The starting design is a 116-residue nanobody set against peptidyl-tRNA hydrolase from Rhodosorus marinus. The structures and binding outcomes described here all come from computation, and none has been measured.

Target sequence: MVAFLRSTGTSLVLRQSGQICPRRKINIMSAAGSLDEEPMLQYVLVRRDLMTDMQWPLGSVITQGVHAAVGALWTYREHEDTKKYCSQSGGLETSASFSGDISDQMHTVVLGAKNEAELIKLAETLDNADKSYALWREHPENICTALATKPYHKSEIQPYFKKFRLLK

Starting nanobody: EVQLVESGGGLVQAGGSLRLSCAASGSISNIMEMGWYRQAPGKQRVVVASIIAKSIIYYSNSVKGRFTISRDNAKNTVYLQMNSLKPEDTAVYYCWLKDFDGKNYWGQGTQVTVSS

The two are predicted to dock like this:
Amino acid sequence: MVAFLRSTGTSLVLRQSGQICPRRKINIMSAAGSLDEEPMLQYVLVRRDLMTDMQWPLGSVITQGVHAAVGALWTYREHEDTKKYCSQSGGLETSASFSGDISDQMHTVVLGAKNEAELIKLAETLDNADKSYALWREHPENICTALATKPYHKSEIQPYFKKFRLLK
Amino acid sequence: EVQLVESGGGLVQAGGSLRLSCAASGSISNIMEMGWYRQAPGKQRVVVASIIAKSIIYYSNSVKGRFTISRDNAKNTVYLQMNSLKPEDTAVYYCWLKDFDGKNYWGQGTQVTVSS
Repeated sequence: MVAFLRSTGTSLVLRQSGQICPRRKINIMSAAGSLDEEPMLQYVLVRRDLMTDMQWPLGSVITQGVHAAVGALWTYREHEDTKKYCSQSGGLETSASFSGDISDQMHTVVLGAKNEAELIKLAETLDNADKSYALWREHPENICTALATKPYHKSEIQPYFKKFRLLK
Repeated sequence: EVQLVESGGGLVQAGGSLRLSCAASGSISNIMEMGWYRQAPGKQRVVVASIIAKSIIYYSNSVKGRFTISRDNAKNTVYLQMNSLKPEDTAVYYCWLKDFDGKNYWGQGTQVTVSS
């Protein structure tokens, strides 16, 4: 009952009803969504040659990944996958007693592409597979620097990223 | 070697339209991106629009909503439909191509003049 309780104000606290579920089923039926779903991930791909060949400062390189990730989340903000991903993400409580729906996990995987060509080949592969992503173009250089998917379940998206390694 | 041939430039009154085309020939099996730059008198050459494959499209803010880029991959030809032209659009327009090896190729340019 937990996942669709959010749509029209029904109780979130089904486990208070005294219904005992096996630990496996309770984990499957998580309060934030379908209990048998694998985690939601956002993949971010940043060009390594920005640092190695073009000698961009670390902050500029990080910014490319940030732009792509924010761009993907904003573009696909109405998609249920994005809403689920963002609701499972950690929030920040401030000294103003902010209380949000806090998730203990935001899974973002940051990988390195060798160069622009490798980044673009992935973009074309994702297009052909009907996957949703954002491709960041940096100015004044007029080059693509980073790509980020919208959030997906891991099995839906991981095969397209298997050849890339973590950005070091 | 890649050769780029532009056509379609000319003189037009403000509010008018032009269509540029650019055909790529030569060693063209490895095209990543095609597009258009322009250079106004006394200014640096700047990107106008570009396209990767047939659907990953970029427009500069100054032309978005007025210009449309398209690409015929079978003919290795890129087009720029320019509507609602303004005097500020007056420039030499260069066809541009980038291959997957990171090499850039330029056409000779075509003059576009928009009279007020």

Residues are numbered sequentially along each chain, not by an antibody scheme. The binder lies across a target helix and neighbouring strands. On the helix, its Met32 packs against Glu116, Ala117 and Ile120, its Ile52 against Ile120, its Ile56 against Ala123 and Asp127, and its Phe100 against Ala117 and Lys121. Binder Lys98 forms a salt bridge with target Glu116.

Target Arg137 meets three binder residues: Glu33 through a salt bridge, Ser50 through a hydrogen bond and Tyr58 through packing. Glu33 also lies near the target's like-charged Glu116, while framework Tyr37 and Val47 contact target Asn142. Each step alters the working design, meaning the best one so far.

## Step 1

Which direction does predicted binding move with p.Phe100Tyr?

Result: Nowhere; it stays about flat. Either ring at this CDR3 position packs on target Ala117 and Lys121, and the added hydroxyl makes no new contact. Phe100 stays.

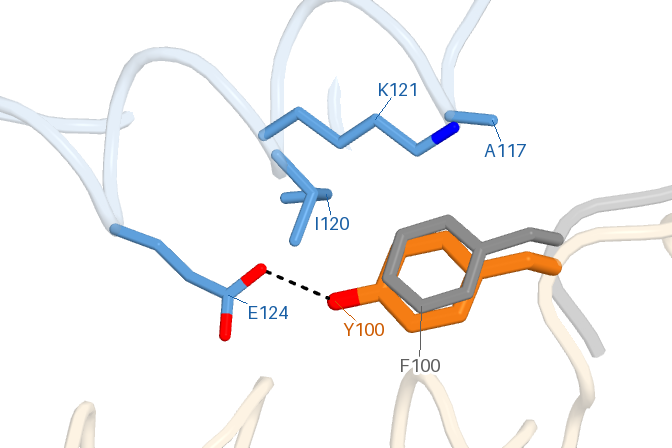
Close-up of p.Phe100Tyr with target Ala117 and Lys121, showing the old side chain in gray, the new in orange and target residues in blue. Throughout, dashed lines are the polar contacts of just the one model drawn; the description keeps to bonds found in a majority of the models.

## Step 2

Does p.Phe100Gly reduce the binder's predicted affinity?

Result: Yes, it reduces it. Glycine only grazes target Ala117 and loses Lys121. A new hydrogen bond from binder Ser55 to target Asp127 apparently cannot replace the ring's packing, and the working design stands.

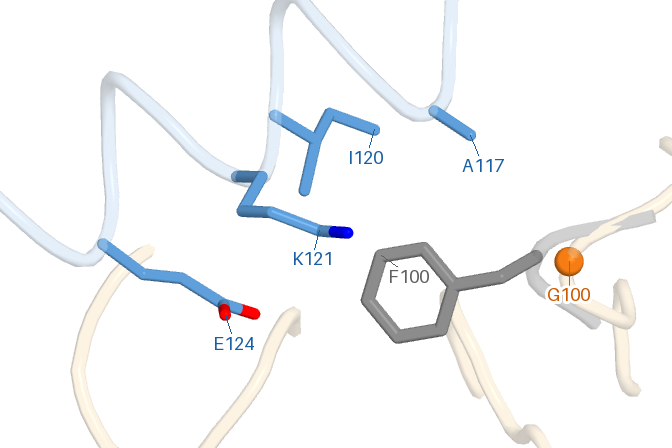
The p.Phe100Gly substitution beside target Ala117 and Lys121.

## Step 3

Say we engineer in p.Ile56Leu/p.Tyr58Ala/p.Lys98Ser/p.Phe100Tyr. Gain, loss or no real change in modelled binding?

Result: A large loss. No reliable placement of the binder emerges. Removing both the Tyr58 ring and the Lys98 charge that pairs with target Glu116 is a plausible cause, but neither is isolated. The set is dropped.

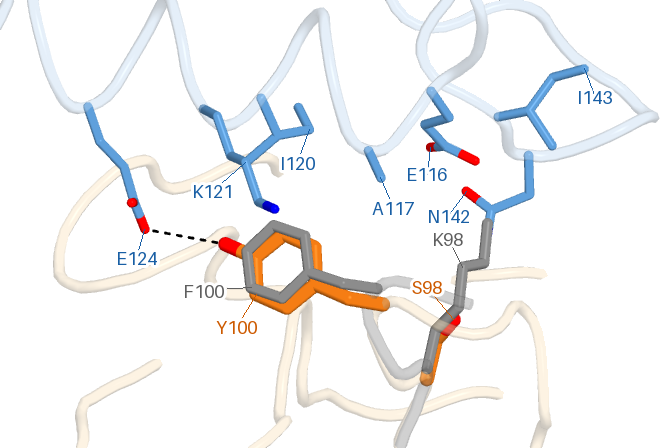
The p.Lys98Ser and p.Phe100Tyr substitutions with target Glu116, Ala117 and Lys121.

## Step 4

Would the p.Tyr58Asp variant be predicted to bind less well than the working design?

Result: Yes, less well. Aspartate in this CDR2 position gains a salt bridge to target Arg137 and keeps tyrosine's hydrogen bond to His139. However, it stops packing on His139, and binder Ile56 loses target Asp127. A broad ring seems worth more here than a complementary charge, so Tyr58 stays.

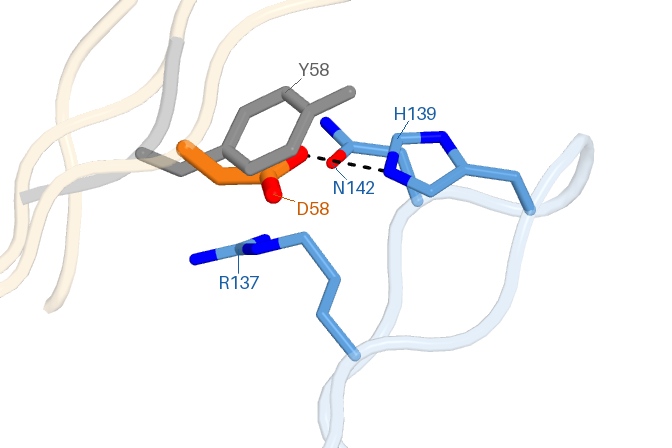
The p.Tyr58Asp substitution with target Arg137 and His139.

## Step 5

Is p.Ser50Val likely to hurt the interaction?

Result: No, it is predicted to help. This CDR2 residue trades its hydrogen bond to target Arg137 for packing, and binder Ser55 gains a hydrogen bond to target Asp127. Arginine has a hydrocarbon stem and a flat face, either of which may suit a small nonpolar neighbour. Val50 joins the working design.

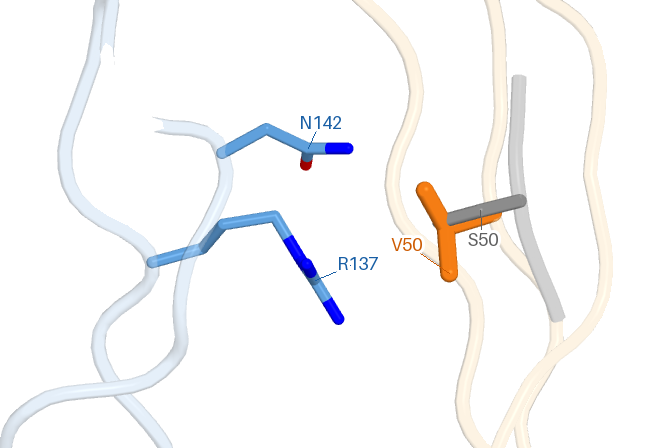
The p.Ser50Val substitution with target Arg137 and Asn142.

## Step 6

What is the expected effect of p.Ile52Val/p.Tyr58Phe/p.Phe100Tyr?

Result: It is expected to enhance binding. The binder shifts, and Phe58 leaves target His139 to pack on Leu135, Arg137, Cys144 and the first three residues of the chain. Val52 keeps target Ile120 but releases Glu124, which now hydrogen-bonds to Tyr100. Binder Ile56 trades target Ala123 for Leu135, Glu33 picks up Ile120, Ala53 reaches Glu124, and the Ser55 bond disappears.

Wider nonpolar contact may explain the gain, though no single substitution can be credited. All three are carried forward.

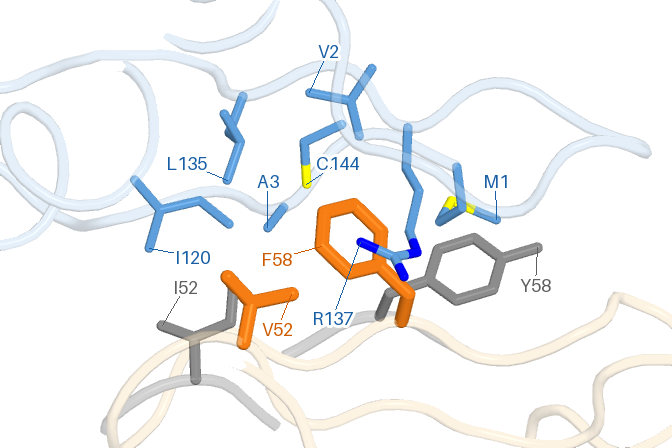
The p.Ile52Val and p.Tyr58Phe substitutions with target Ile120, Leu135, Arg137 and Cys144.

## Step 7

Which way does modelled binding move with p.Glu33Asp?

Result: Sharply downward. The shorter CDR1 acid still pairs with target Arg137 and lies near Glu116, but no longer packs on Ile120. The binder moves, with Tyr100 taking up Ile120 and Val50 losing Arg137. Keeping the salt bridge with less reach may pull the interface out of register. Glu33 stays.

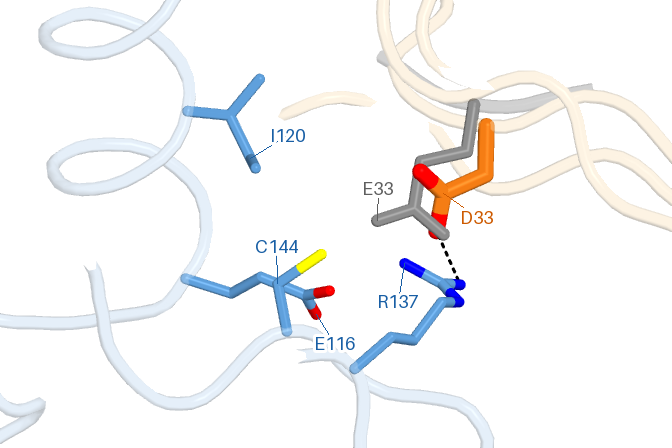
The p.Glu33Asp substitution among target Glu116, Ile120 and Arg137.

## Step 8

Does p.Val52Pro reduce predicted affinity?

Result: Yes, greatly. Valine packs on target Ile120, whereas the proline variant has no dependable binding position. Proline restricts the backbone and lacks an amide hydrogen, so it may distort CDR2. Val52 stays.

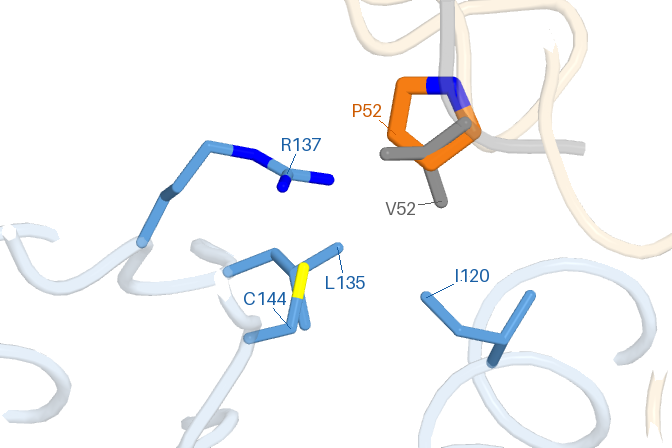
The p.Val52Pro substitution with target Ile120 and Leu135.

## Step 9

Say we introduce p.Ile28Thr/p.Met34Arg/p.Ile57Arg/p.Asp99Gly. Gain, loss or no real change in predicted binding?

Result: Gain. None of the new residues holds a steady target contact, and of the old ones only Ile57 brushes the target, at Ala3. The binder nevertheless resettles: Lys54 packs on target Asp127 and forms a backbone hydrogen bond with it, and Ile56 gains target Tyr133. Binder Glu33 and Ala53 lose their packing on Ile120 and Glu124, respectively.

The effect seems indirect, and the contacts do not reveal which substitution causes it. All four enter the working design.

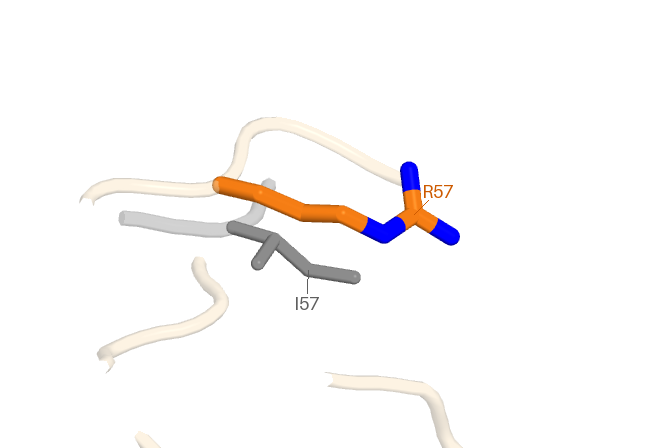
The p.Ile57Arg substitution, with no target residue close enough to draw.

## Step 10

Would the p.Phe58Tyr variant be expected to bind less well?

Result: No, about as well. Tyrosine keeps the packing on target Arg137 and exchanges packing on Leu135 for a hydrogen bond to its backbone. Either aromatic ring seems to serve, and Phe58 is retained.

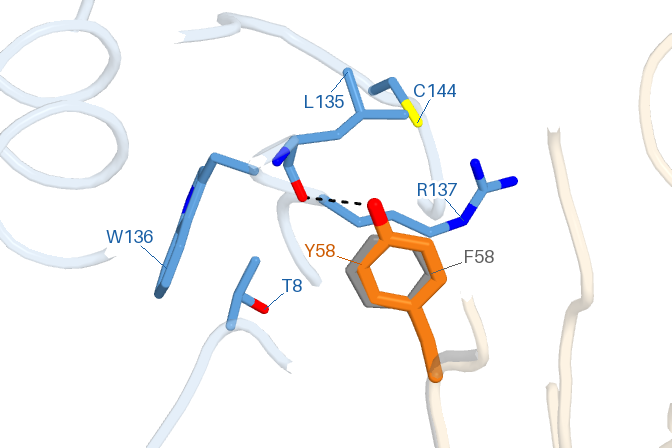
The p.Phe58Tyr substitution with target Leu135 and Arg137, the old binder laid onto the new pose.

## Step 11

Is p.Ala53Arg/p.Phe58Gly/p.Tyr100Gln likely to hurt the interaction?

Result: Yes, it is predicted to hurt badly. The complex cannot be modelled with confidence. Two packing rings vanish while a long side chain replaces Ala53, which lightly touches target Ala123, Glu124, Asp127 and Tyr133. Lost packing or crowding could be responsible. None is kept.

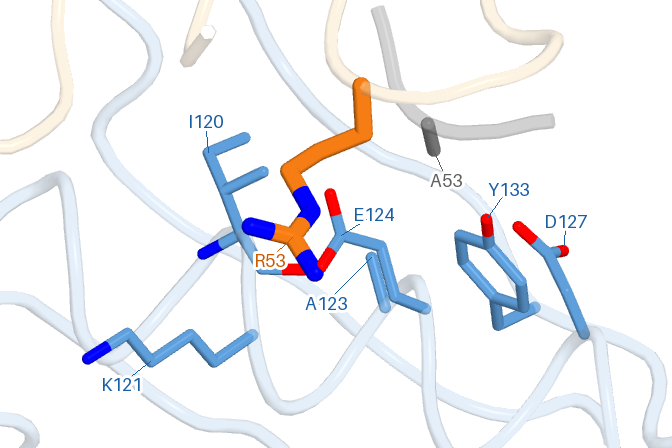
The p.Ala53Arg substitution with target Ala123, Glu124 and Asp127, the variant laid onto the earlier design's pose.

## Step 12

What is the expected effect of p.Val50Glu/p.Ala53Lys/p.Lys54Arg?

Result: It is expected to diminish binding greatly. Glu50 hydrogen-bonds to target His139 instead of packing on Arg137, Lys53 packs on Asp127, and Arg54 leaves Asp127 for a salt bridge with Asp130. The binder slides, taking Met32 from target Glu116 and Ala117 to Leu135. The new polar contacts apparently cannot repay that displacement, and the set is discarded.

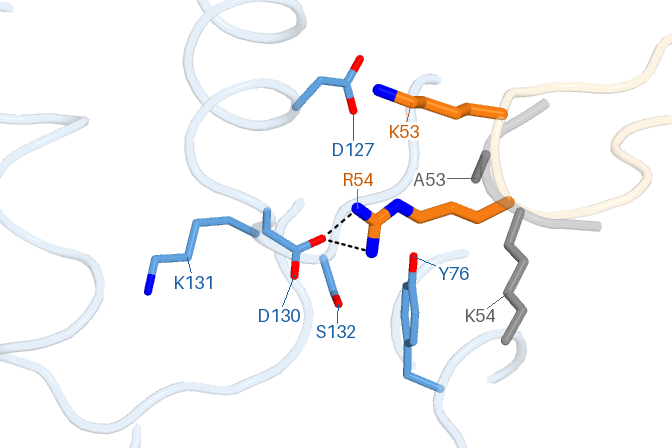
The p.Ala53Lys and p.Lys54Arg substitutions with target Asp127 and Asp130, the old binder laid onto the new pose.

## Step 13

Where does computed binding go with p.Ala53Gly/p.Lys54Arg/p.Tyr100Val?

Result: Far downward. Val100 merely skims target Ala117, losing the Lys121 packing and Glu124 hydrogen bond. Arg54 swaps target Asp127 for hydrogen bonds with Glu124 and Asn128, and Gly53 makes only faint contact. The missing ring echoes step 2, though the other substitutions may contribute. The working design stands.

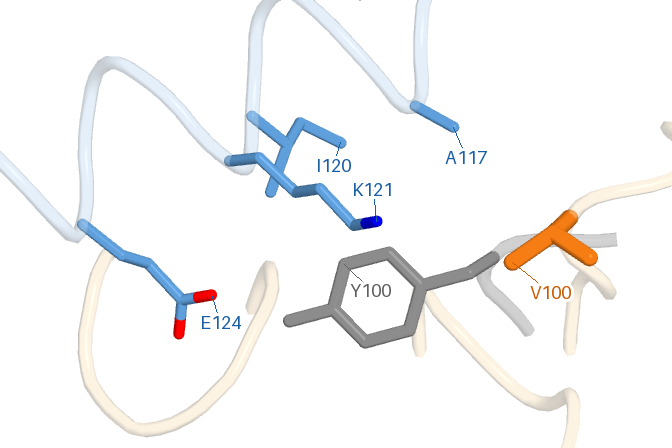
The p.Tyr100Val substitution with target Ala117, Lys121 and Glu124.

## Step 14

Does p.Val50Ser/p.Ala53Gly/p.Phe58Tyr/p.Lys103Arg reduce predicted affinity?

Result: Yes, severely. The binder's placement becomes uncertain. Tyr58 is tolerated alone and Lys103 has no steady target contact, so suspicion falls on undoing Val50's packing against target Arg137 and on a more flexible Gly53. Nothing carries forward.

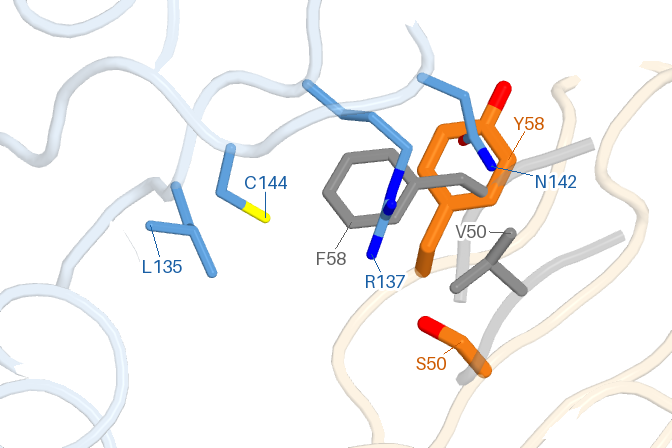
The p.Val50Ser and p.Phe58Tyr substitutions with target Leu135 and Arg137.

## Step 15

Say we make p.Glu33Asp/p.Val50Thr/p.Ala53Lys/p.Tyr100Gly. Gain, loss or no real change in modelled binding?

Result: A heavy loss. No trustworthy arrangement is found. Asp33 and Gly100 each lower predicted binding alone in earlier designs, so they may suffice, leaving the roles of Thr50 and Lys53 unclear. The set is dropped.

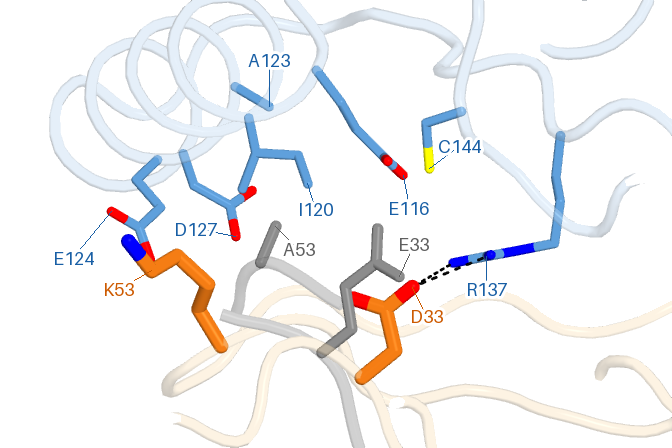
The p.Glu33Asp and p.Ala53Lys substitutions with target Glu116, Asp127 and Arg137.

## Step 16

Would the p.Met32Leu/p.Glu33Tyr/p.Val50Ile/p.Ile56Leu variant be predicted to bind less well?

Result: Yes, far less well. There is no firm model to inspect. Tyr33 cannot form a salt bridge with target Arg137, and the other substitutions reshape three nonpolar contacts at once, so the cause is unresolved. The working design is unchanged.

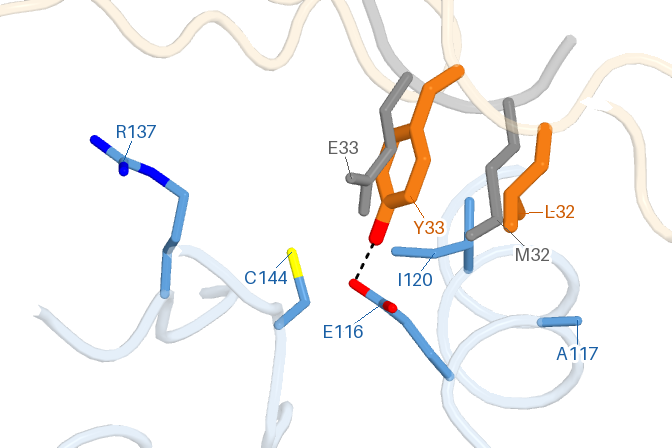
The p.Met32Leu and p.Glu33Tyr substitutions with target Glu116, Ile120 and Arg137.

## The final design

The best design comes from step 9 and carries p.Ile28Thr/p.Met34Arg/p.Ser50Val/p.Ile52Val/p.Ile57Arg/p.Tyr58Phe/p.Asp99Gly/p.Phe100Tyr. It is predicted to bind far better than the start, with a confidently modelled interface.

Final nanobody: EVQLVESGGGLVQAGGSLRLSCAASGSTSNIMERGWYRQAPGKQRVVVAVIVAKSIRFYSNSVKGRFTISRDNAKNTVYLQMNSLKPEDTAVYYCWLKGYDGKNYWGQGTQVTVSS

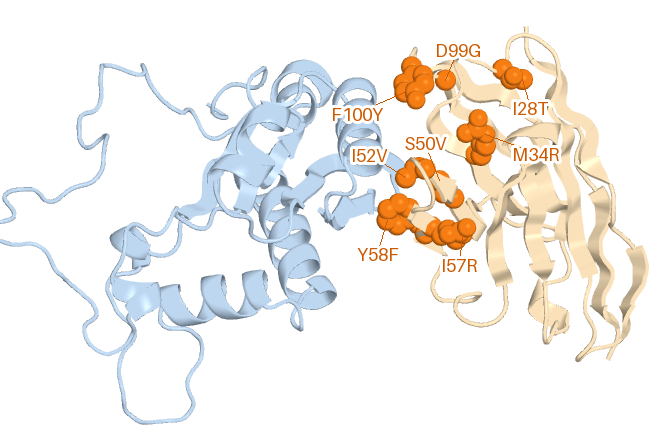
The whole final complex, with the target pale blue, the binder pale orange and side chains that differ from the start as orange spheres.

## What this target wants

The predictions favor surrounding target Arg137 with a full-length glutamate at binder position 33, a small nonpolar valine at 50 and an aromatic ring at 58. They also favor a ring at 100, lying on target Ala117 and Lys121. Phenylalanine and tyrosine fare similarly at both ring positions.

The favored design further keeps binder Met32 on target Ala117 and Ile120, Ile56 on Tyr133 and Leu135, Lys54 on Asp127, Lys98 paired with Glu116, and Tyr37 and Val47 against Asn142. None of these is tested alone.

The predictions argue against shortening Glu33, placing proline at 52, or removing either ring, even in exchange for a salt bridge at 58. Replacements for Ala53 appear only in unfavorable combinations, so keeping it is the cautious choice.